Engineer: The target is a RelE/StbE family addiction module toxin from Leptotrichia wadei, possibly just one domain of it. Our binder is a nanobody, and its site spans target helices and a neighbouring strand.

Target sequence: MKYKVIIREKAEKQLNKLDNSIKLKIMRYIKQNLNETDNPKKFGKALRYNLKGFWRYQVENYRIIAKIEESELFILVVQINKRDKIYI

Starting nanobody: QVQLQESGGGLVQAGGSLRLSCAVSGSTDTPQLMGWYRQAPGKQREFVASISSGGSTNYRDSVKGRFTISRDNAKNTVYLQMNSLKPEDTAVYYCNAFAIDRGTGRTLVEYWGQGTQVTVSS

The predicted pose of the binder on its target:
Amino acid sequence: MKYKVIIREKAEKQLNKLDNSIKLKIMRYIKQNLNETDNPKKFGKALRYNLKGFWRYQVENYRIIAKIEESELFILVVQINKRDKIYI
Amino acid sequence: QVQLQESGGGLVQAGGSLRLSCAVSGSTDTPQLMGWYRQAPGKQREFVASISSGGSTNYRDSVKGRFTISRDNAKNTVYLQMNSLKPEDTAVYYCNAFAIDRGTGRTLVEYWGQGTQVTVSS
């Protein structure tokens, strides 16, 4: 039972704007820890309030925001943003 | 199916130059990131250089100023120009690509070439 990671268009655009060093680290993280995982929640944290139903994963100062679709076995990566300490 | 084919490796004296090529075939999508890695016998594969779809580059500190990564979109080929080569640059050099594949619904895929040997003699 393996999840497939899908990179939504907004997340792709955000990823493409990143410096190559962090871009590589984020893509490697997704491939190694999320793609084809049988436990998509293992390294993530469930979000609350206005982001309830979403999960976040951290790579350095960046957050990967995803929705886990258990019936379809998808991890939909919807955003990749620099972590803002004011909002944490 | 995306395929990566390296060429341009060989034997060269210290101080010399080589240009590696990585031809990309089998895809209409531009990879988000392409790069070069190298692995010497008994050592871990290490990052050398990367180039994004937008042309931004990054380098391992030990090769900055000596190596230049570039791309030719018309030929769908990425190059690594290696100048001022040193014996410690001796390794198998691998081309790498990360792509978001629209044909599979935007899945993230990583591709590796088969490698090309670079040997720098003192």

Analyst: The structures and binding effects we discuss are all computed; none is measured. Numbering runs sequentially along each chain, without an antibody scheme. The target's site includes the strand from K4 to I7, the acidic E9 and E12, and a helical face from N20 to K31 that mixes polar, basic and hydrophobic side chains. Each variant is made from, and compared with, the best design so far.

Engineer: What does R106→K in the nanobody's CDR3 do?

Analyst: The predicted effect is strongly negative. Lysine keeps the backbone pairing with target I7 and the salt bridge to target E12, but loses arginine's additional hydrogen bond to the I7 backbone and its packing against I7 and E9. Binder R102 also loses its bridge to E12. Positive charge alone seems insufficient here.

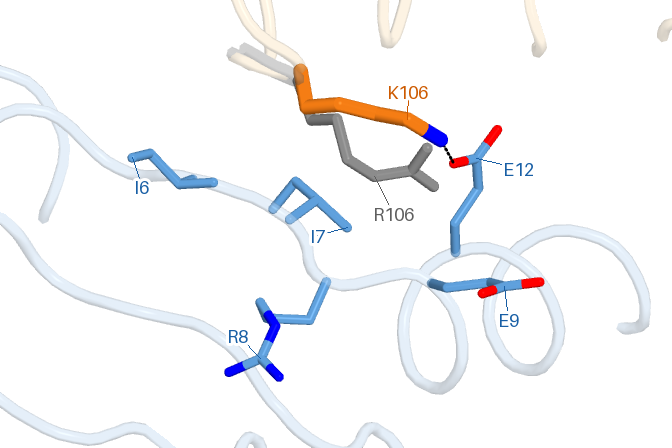
R106→K beside target I7, E9 and E12, with the old side chain gray, the new one orange and target residues blue. Dashes in these pictures mark polar contacts in a single prediction; the description keeps to bonds found in a majority of the models.

Engineer: And S56→W in CDR2?

Analyst: It comes out behind in the prediction. The backbone hydrogen bond to target N20 survives and tryptophan rests against target D19, but binder L33 loses target M27. A ring against an aspartate may be poor compensation for that hydrophobic contact.

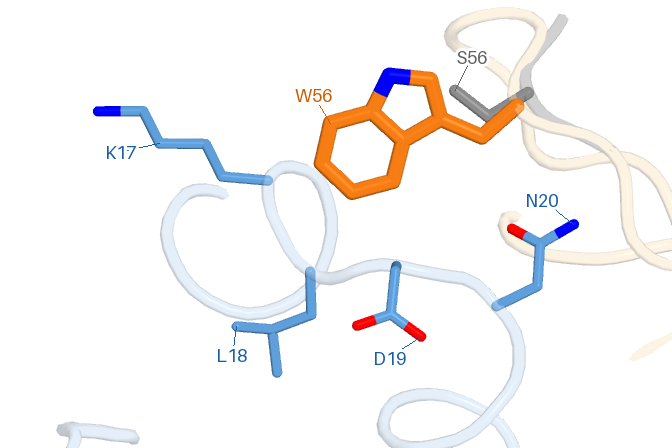
S56→W with target D19 and N20.

Engineer: How does Q32→I in CDR1 fare?

Analyst: It is expected to help, and it is carried forward. Glutamine's hydrogen bond to target E12 gives way to packing against target K23 and M27, while binder F98 loses target K31. Isoleucine plausibly suits the methionine and the lysine's hydrocarbon stem.

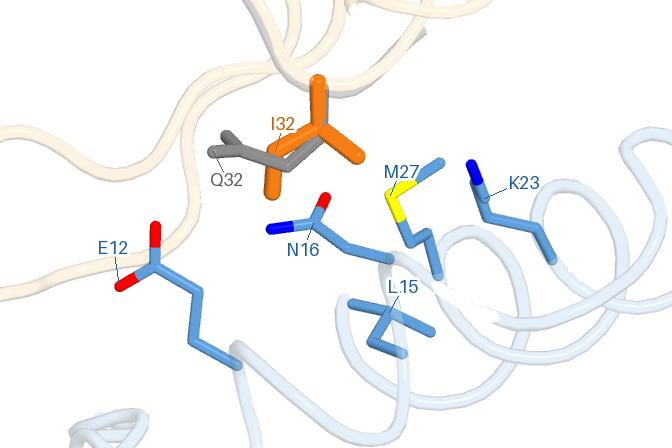
Q32→I with target E12, K23 and M27.

Engineer: What about S50→Y in CDR2?

Analyst: The predicted effect is negative. Serine hydrogen-bonds to target N20, whereas tyrosine lies against N20 and L24, and binder N58 picks up a hydrogen bond to N20. These contacts do not clearly explain the setback.

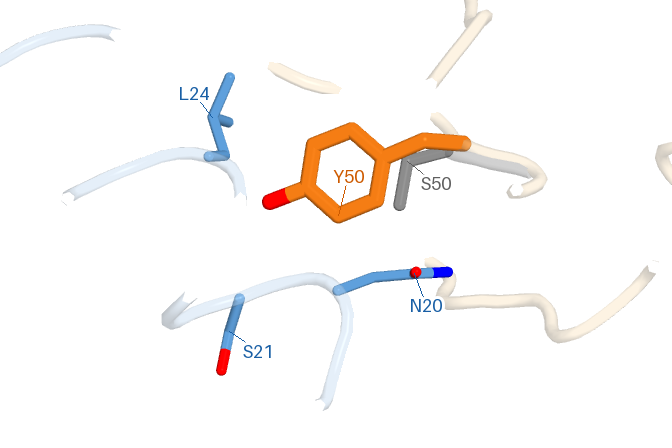
S50→Y with target N20, S21 and L24.

Engineer: What happens with L33→V in CDR1?

Analyst: That substitution is expected to hurt. Leucine sits against target N20, K23, L24 and M27, while valine only grazes N20, L24 and M27. Binder F47, S50 and N58 gain contacts, but apparently these cannot offset the shorter reach.

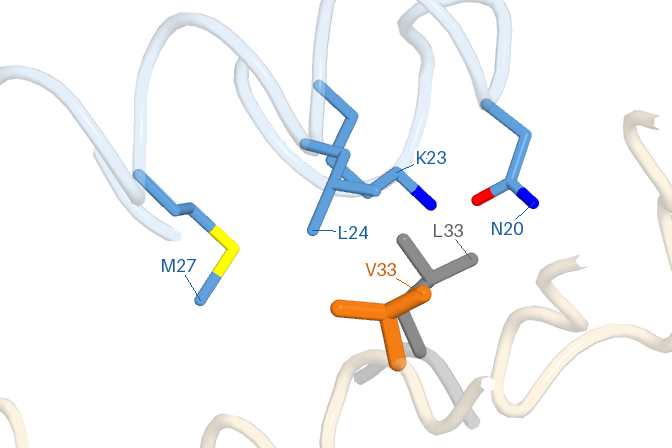
L33→V with target N20, K23, L24 and M27.

Engineer: And R106→I in CDR3?

Analyst: It comes out far behind in the prediction. No reliable binding arrangement emerges, so its contacts are unknown. Isoleucine can supply neither arginine's salt bridge to target E12 nor a side-chain hydrogen bond to the target's I7 backbone, which may be the reason.

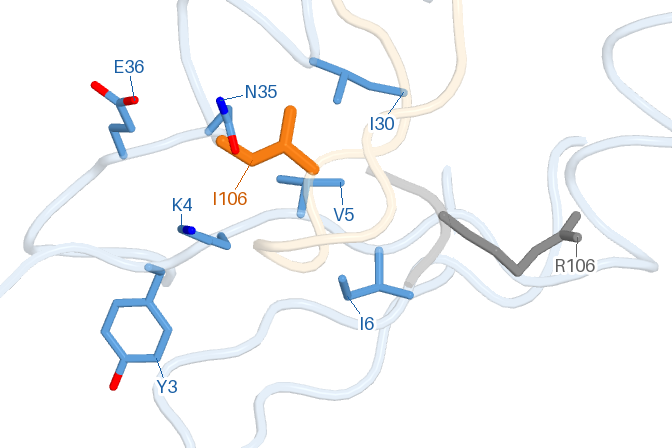
R106→I, with the variant laid onto the earlier design's pose and target K4, V5, I6 and I30 among the residues drawn.

Engineer: What does S52→V in CDR2 do?

Analyst: The predicted effect is positive, so V52 joins I32 in the best design so far. Serine only brushes target N20 and K23, while valine settles against N20 and L24, probably giving that leucine a hydrophobic partner. The nanobody also shifts. Binder L33 leaves target N20, K23 and L24 for R28, binder Y37 gains a hydrogen bond to target K31, and binder S53 gains one to target K23. The benefit may partly come from this rearrangement.

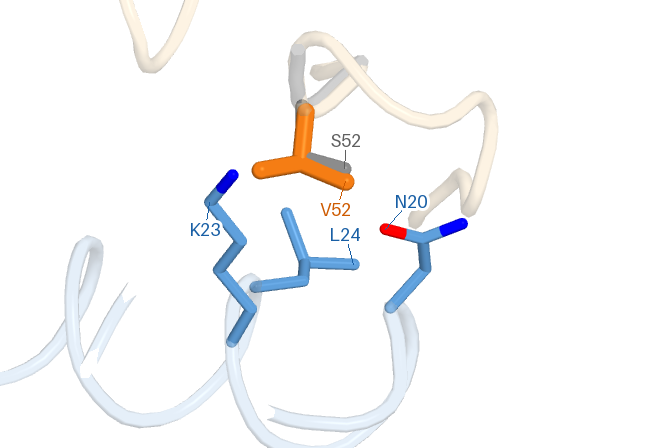
S52→V with target N20, K23 and L24, the old binder laid onto the new pose.

Engineer: How about S56→G in CDR2?

Analyst: The prediction is essentially unchanged, and serine stays. In the current pose, serine contacts target N20 and hydrogen-bonds to the target's S21 backbone. Glycine merely skims N20 and L24, while binder I32 gains target L15. The serine's hydrogen bond therefore looks dispensable.

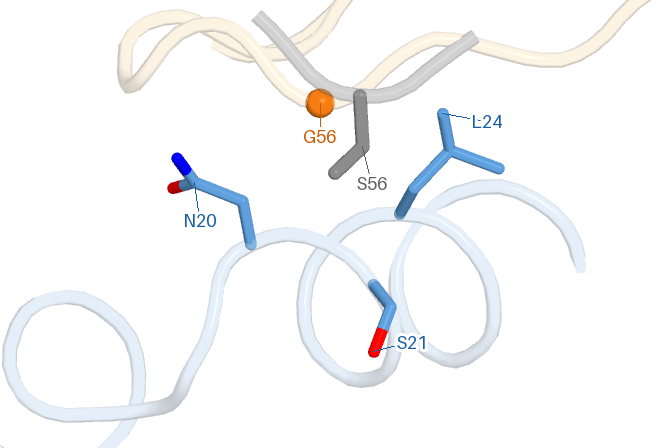
S56→G with target N20, S21 and L24.

Engineer: What comes of T107→L in CDR3?

Analyst: It is expected to hurt. Leucine keeps threonine's contact with target K4 and adds target F74, so the contacts leave the result unexplained. Possibly the β-branched threonine better suits an extended backbone alongside the target's strand.

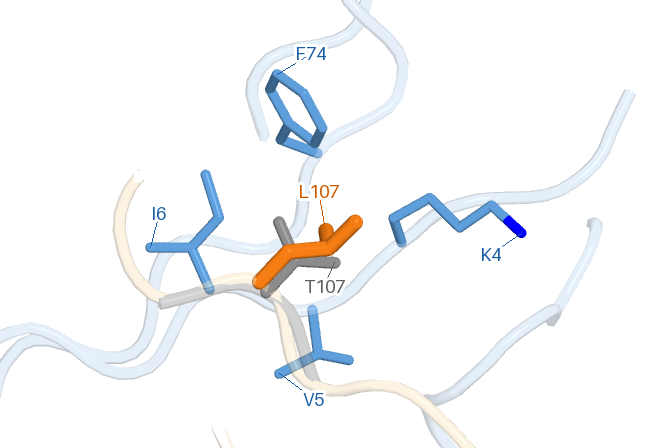
T107→L with target K4 and F74.

Engineer: And F98→Y in CDR3?

Analyst: This variant falls far behind in the prediction. Phenylalanine nestles against target M27, I30, K31 and N35, and tyrosine retains only K31. Binder L108 gains target M27, while binder L33 loses target R28. The added hydroxyl probably fits poorly in this largely nonpolar patch.

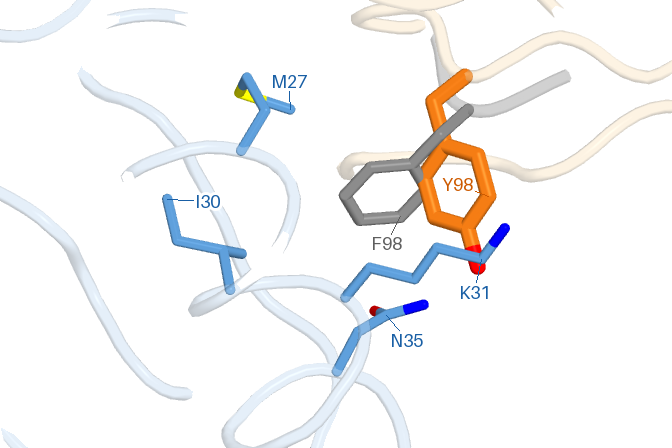
F98→Y with target M27, I30, K31 and N35.

Engineer: What does L108→F in CDR3 change?

Analyst: The predicted effect is neutral, and leucine is retained. Both residues pair with the backbone of target V5 and lean on V5 and I7. Phenylalanine also reaches target M27 and I30, and binder R106 gains a salt bridge to target E9, but binder S53 loses its bond to target K23. There seems to be room for a ring, without a net reward.

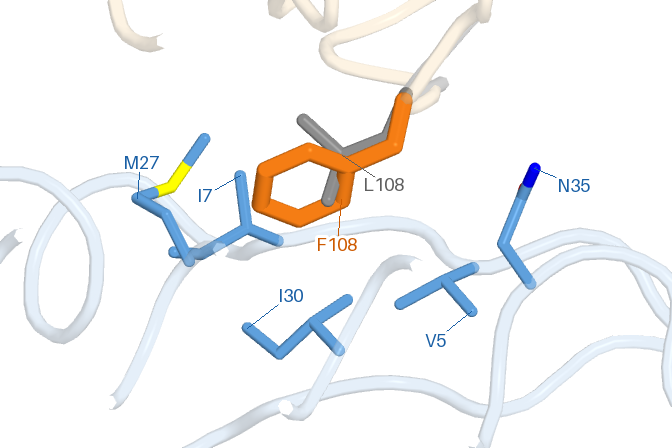
L108→F with target V5, I7, M27 and I30.

Engineer: How does R102→S in CDR3 turn out?

Analyst: It is expected to hurt badly. Arginine forms a salt bridge with target E12, whereas serine makes no lasting contact. The pose moves too: binder L33 trades target M27 and R28 for K23 and L24, and binder Y37 loses its bond to target K31. The bridge may help hold the whole nanobody in position.

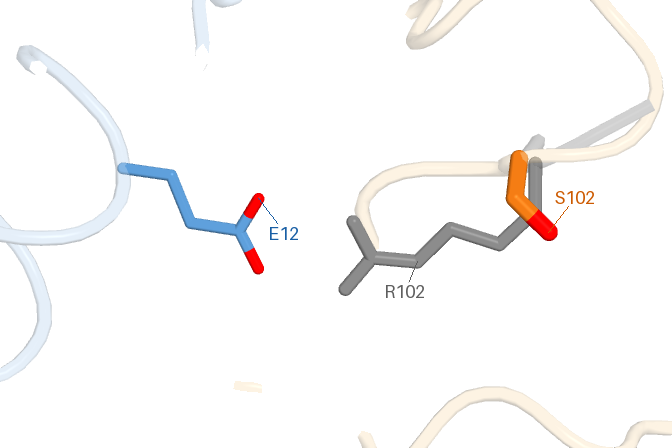
R102→S with target E12.

Engineer: What about F98→P in CDR3?

Analyst: The predicted effect is sharply negative, and there is no trustworthy pose to inspect. Proline removes the aromatic ring that meets target M27, I30, K31 and N35. It also restricts the backbone, which could distort the base of the loop.

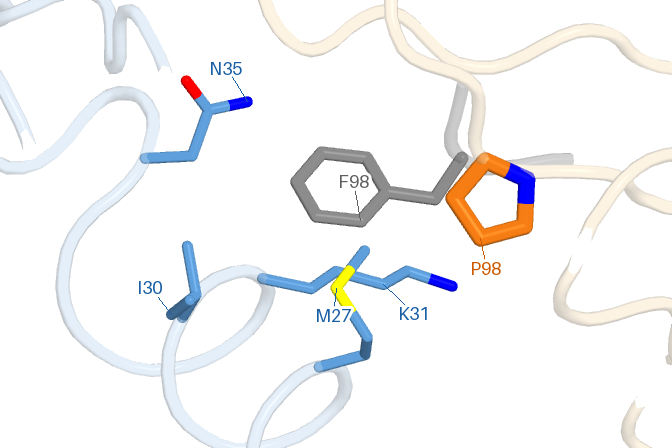
F98→P with target M27, I30, K31 and N35.

Engineer: And S56→L in CDR2?

Analyst: It lands far behind in the prediction. Leucine presses against target N20, S21 and L24, but serine's hydrogen bond to the S21 backbone goes, as does the bond from binder S53 to target K23. Since glycine is tolerated and tryptophan is also unfavorable, bulk is a likelier cause than the missing hydroxyl.

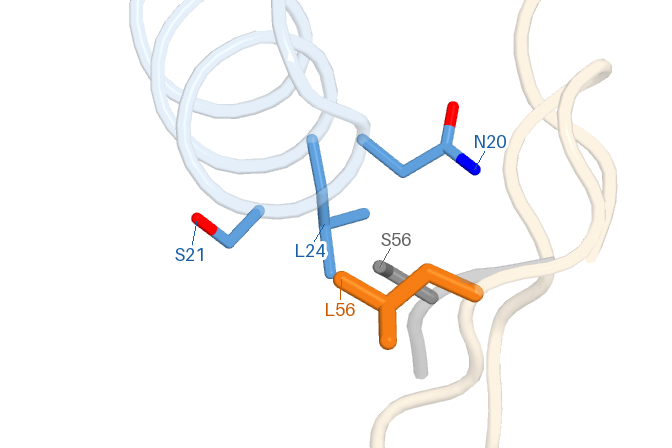
S56→L with target N20, S21 and L24.

Engineer: What happens with V52→N in CDR2?

Analyst: The predicted effect is negative. Asparagine keeps contact with target N20 and hydrogen-bonds to it, but gives up target L24. The nanobody shifts, its L33 returns from target R28 to N20 and L24, and its Y37 and S53 lose their hydrogen bonds. Both serine and asparagine trail valine, suggesting that nonpolar packing matters here.

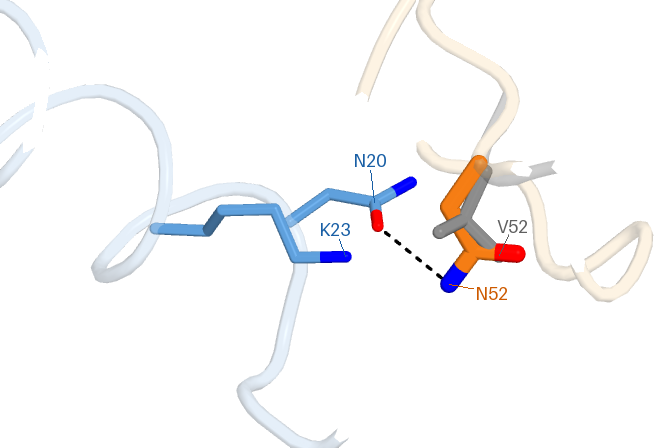
V52→N with target N20 and K23, the old binder laid onto the new pose.

Engineer: How about S53→T in CDR2?

Analyst: It comes out about level in the prediction and is not adopted. Serine hydrogen-bonds to target K23, while threonine hardly reaches it. That neutral hydrogen bond appears to contribute little by itself.

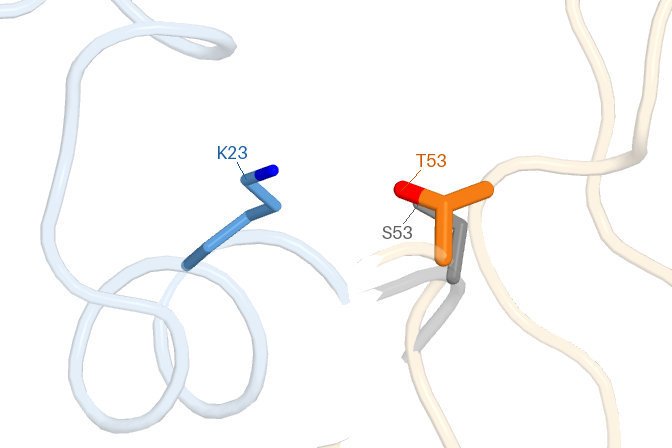
S53→T with target K23.

Engineer: What does E110→M in CDR3 do?

Analyst: It is expected to hurt a great deal. Methionine still lies against target K31 but cannot form glutamate's salt bridge, and binder L33 loses target R28. With the K31 packing preserved, the missing negative charge is the likely cause.

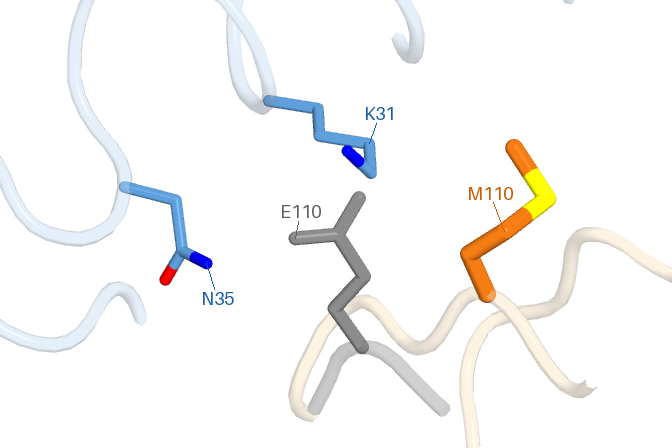
E110→M with target K31 and N35.

Engineer: And S53→D in CDR2?

Analyst: It comes out ahead in the prediction and becomes the best design so far. The hydrogen bond to target K23 turns into a salt bridge, and binder L108 gains target M27. A carboxylate plausibly offers this lysine more than the hydroxyl of serine or threonine can.

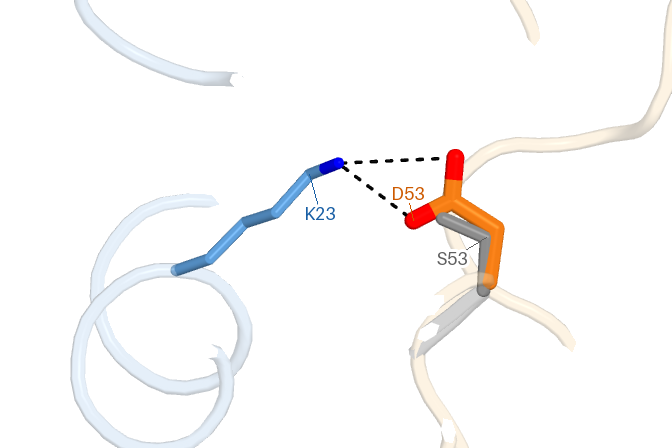
S53→D with target K23.

Engineer: How does F98→N in CDR3 fare?

Analyst: The predicted effect is negative, so phenylalanine stays. Asparagine loses target M27, I30 and N35 and only grazes K31. Binder Y37 also loses its hydrogen bond to target K31, though binder L108 gains a backbone hydrogen bond to target N35. Together with tyrosine and proline, this points to a preference for a nonpolar aromatic ring.

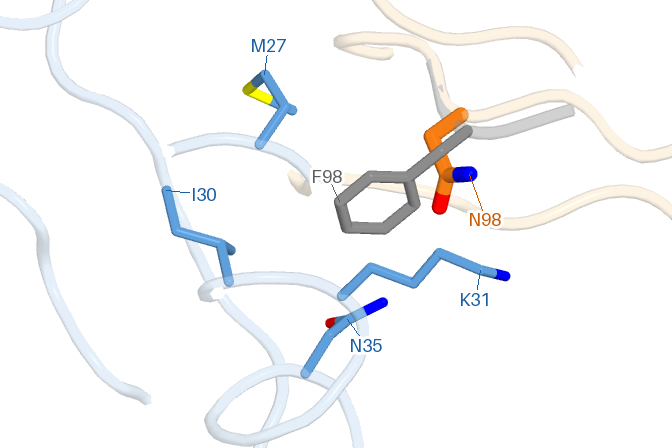
F98→N with target M27, I30, K31 and N35.

Engineer: Which design is best overall?

Analyst: The one carrying Q32→I, S52→V and S53→D. It comes out far ahead of the start in the prediction, with a confidently modelled interface.

Its sequence: QVQLQESGGGLVQAGGSLRLSCAVSGSTDTPILMGWYRQAPGKQREFVASIVDGGSTNYRDSVKGRFTISRDNAKNTVYLQMNSLKPEDTAVYYCNAFAIDRGTGRTLVEYWGQGTQVTVSS

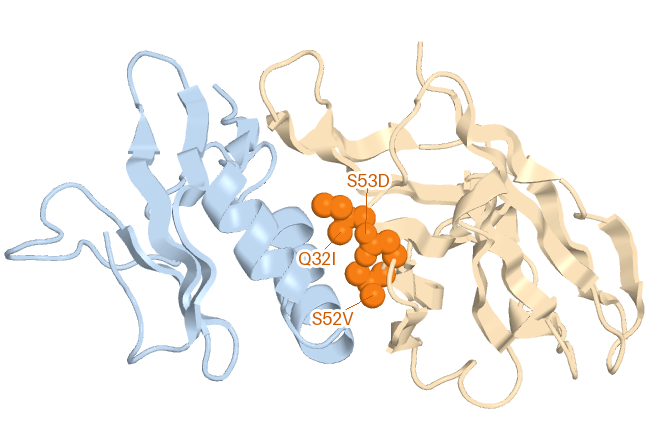
The final complex, with the target pale blue, the binder pale orange and the side chains from Q32→I, S52→V and S53→D as orange spheres.

Engineer: What does this target want from a binder?

Analyst: The predictions favor matched charges around a hydrophobic centre. Binder R102 and R106 meet target E12, binder E110 meets target K31, and binder D53 meets target K23. On the helical face, they favor phenylalanine at binder position 98, isoleucine at 32 and leucine at 33 around target M27, with valine at 52 against target L24. Binder R106 and L108 pair their backbones with the target's strand, and position 108 accepts leucine or phenylalanine.

They also favor keeping binder positions 50 and 56 small and retaining T107. The changes to avoid are removing the salt bridges, exchanging R106 even for lysine, shortening L33, and adding polarity at binder positions 52 or 98. Extra contact from a larger side chain does not by itself improve predicted binding.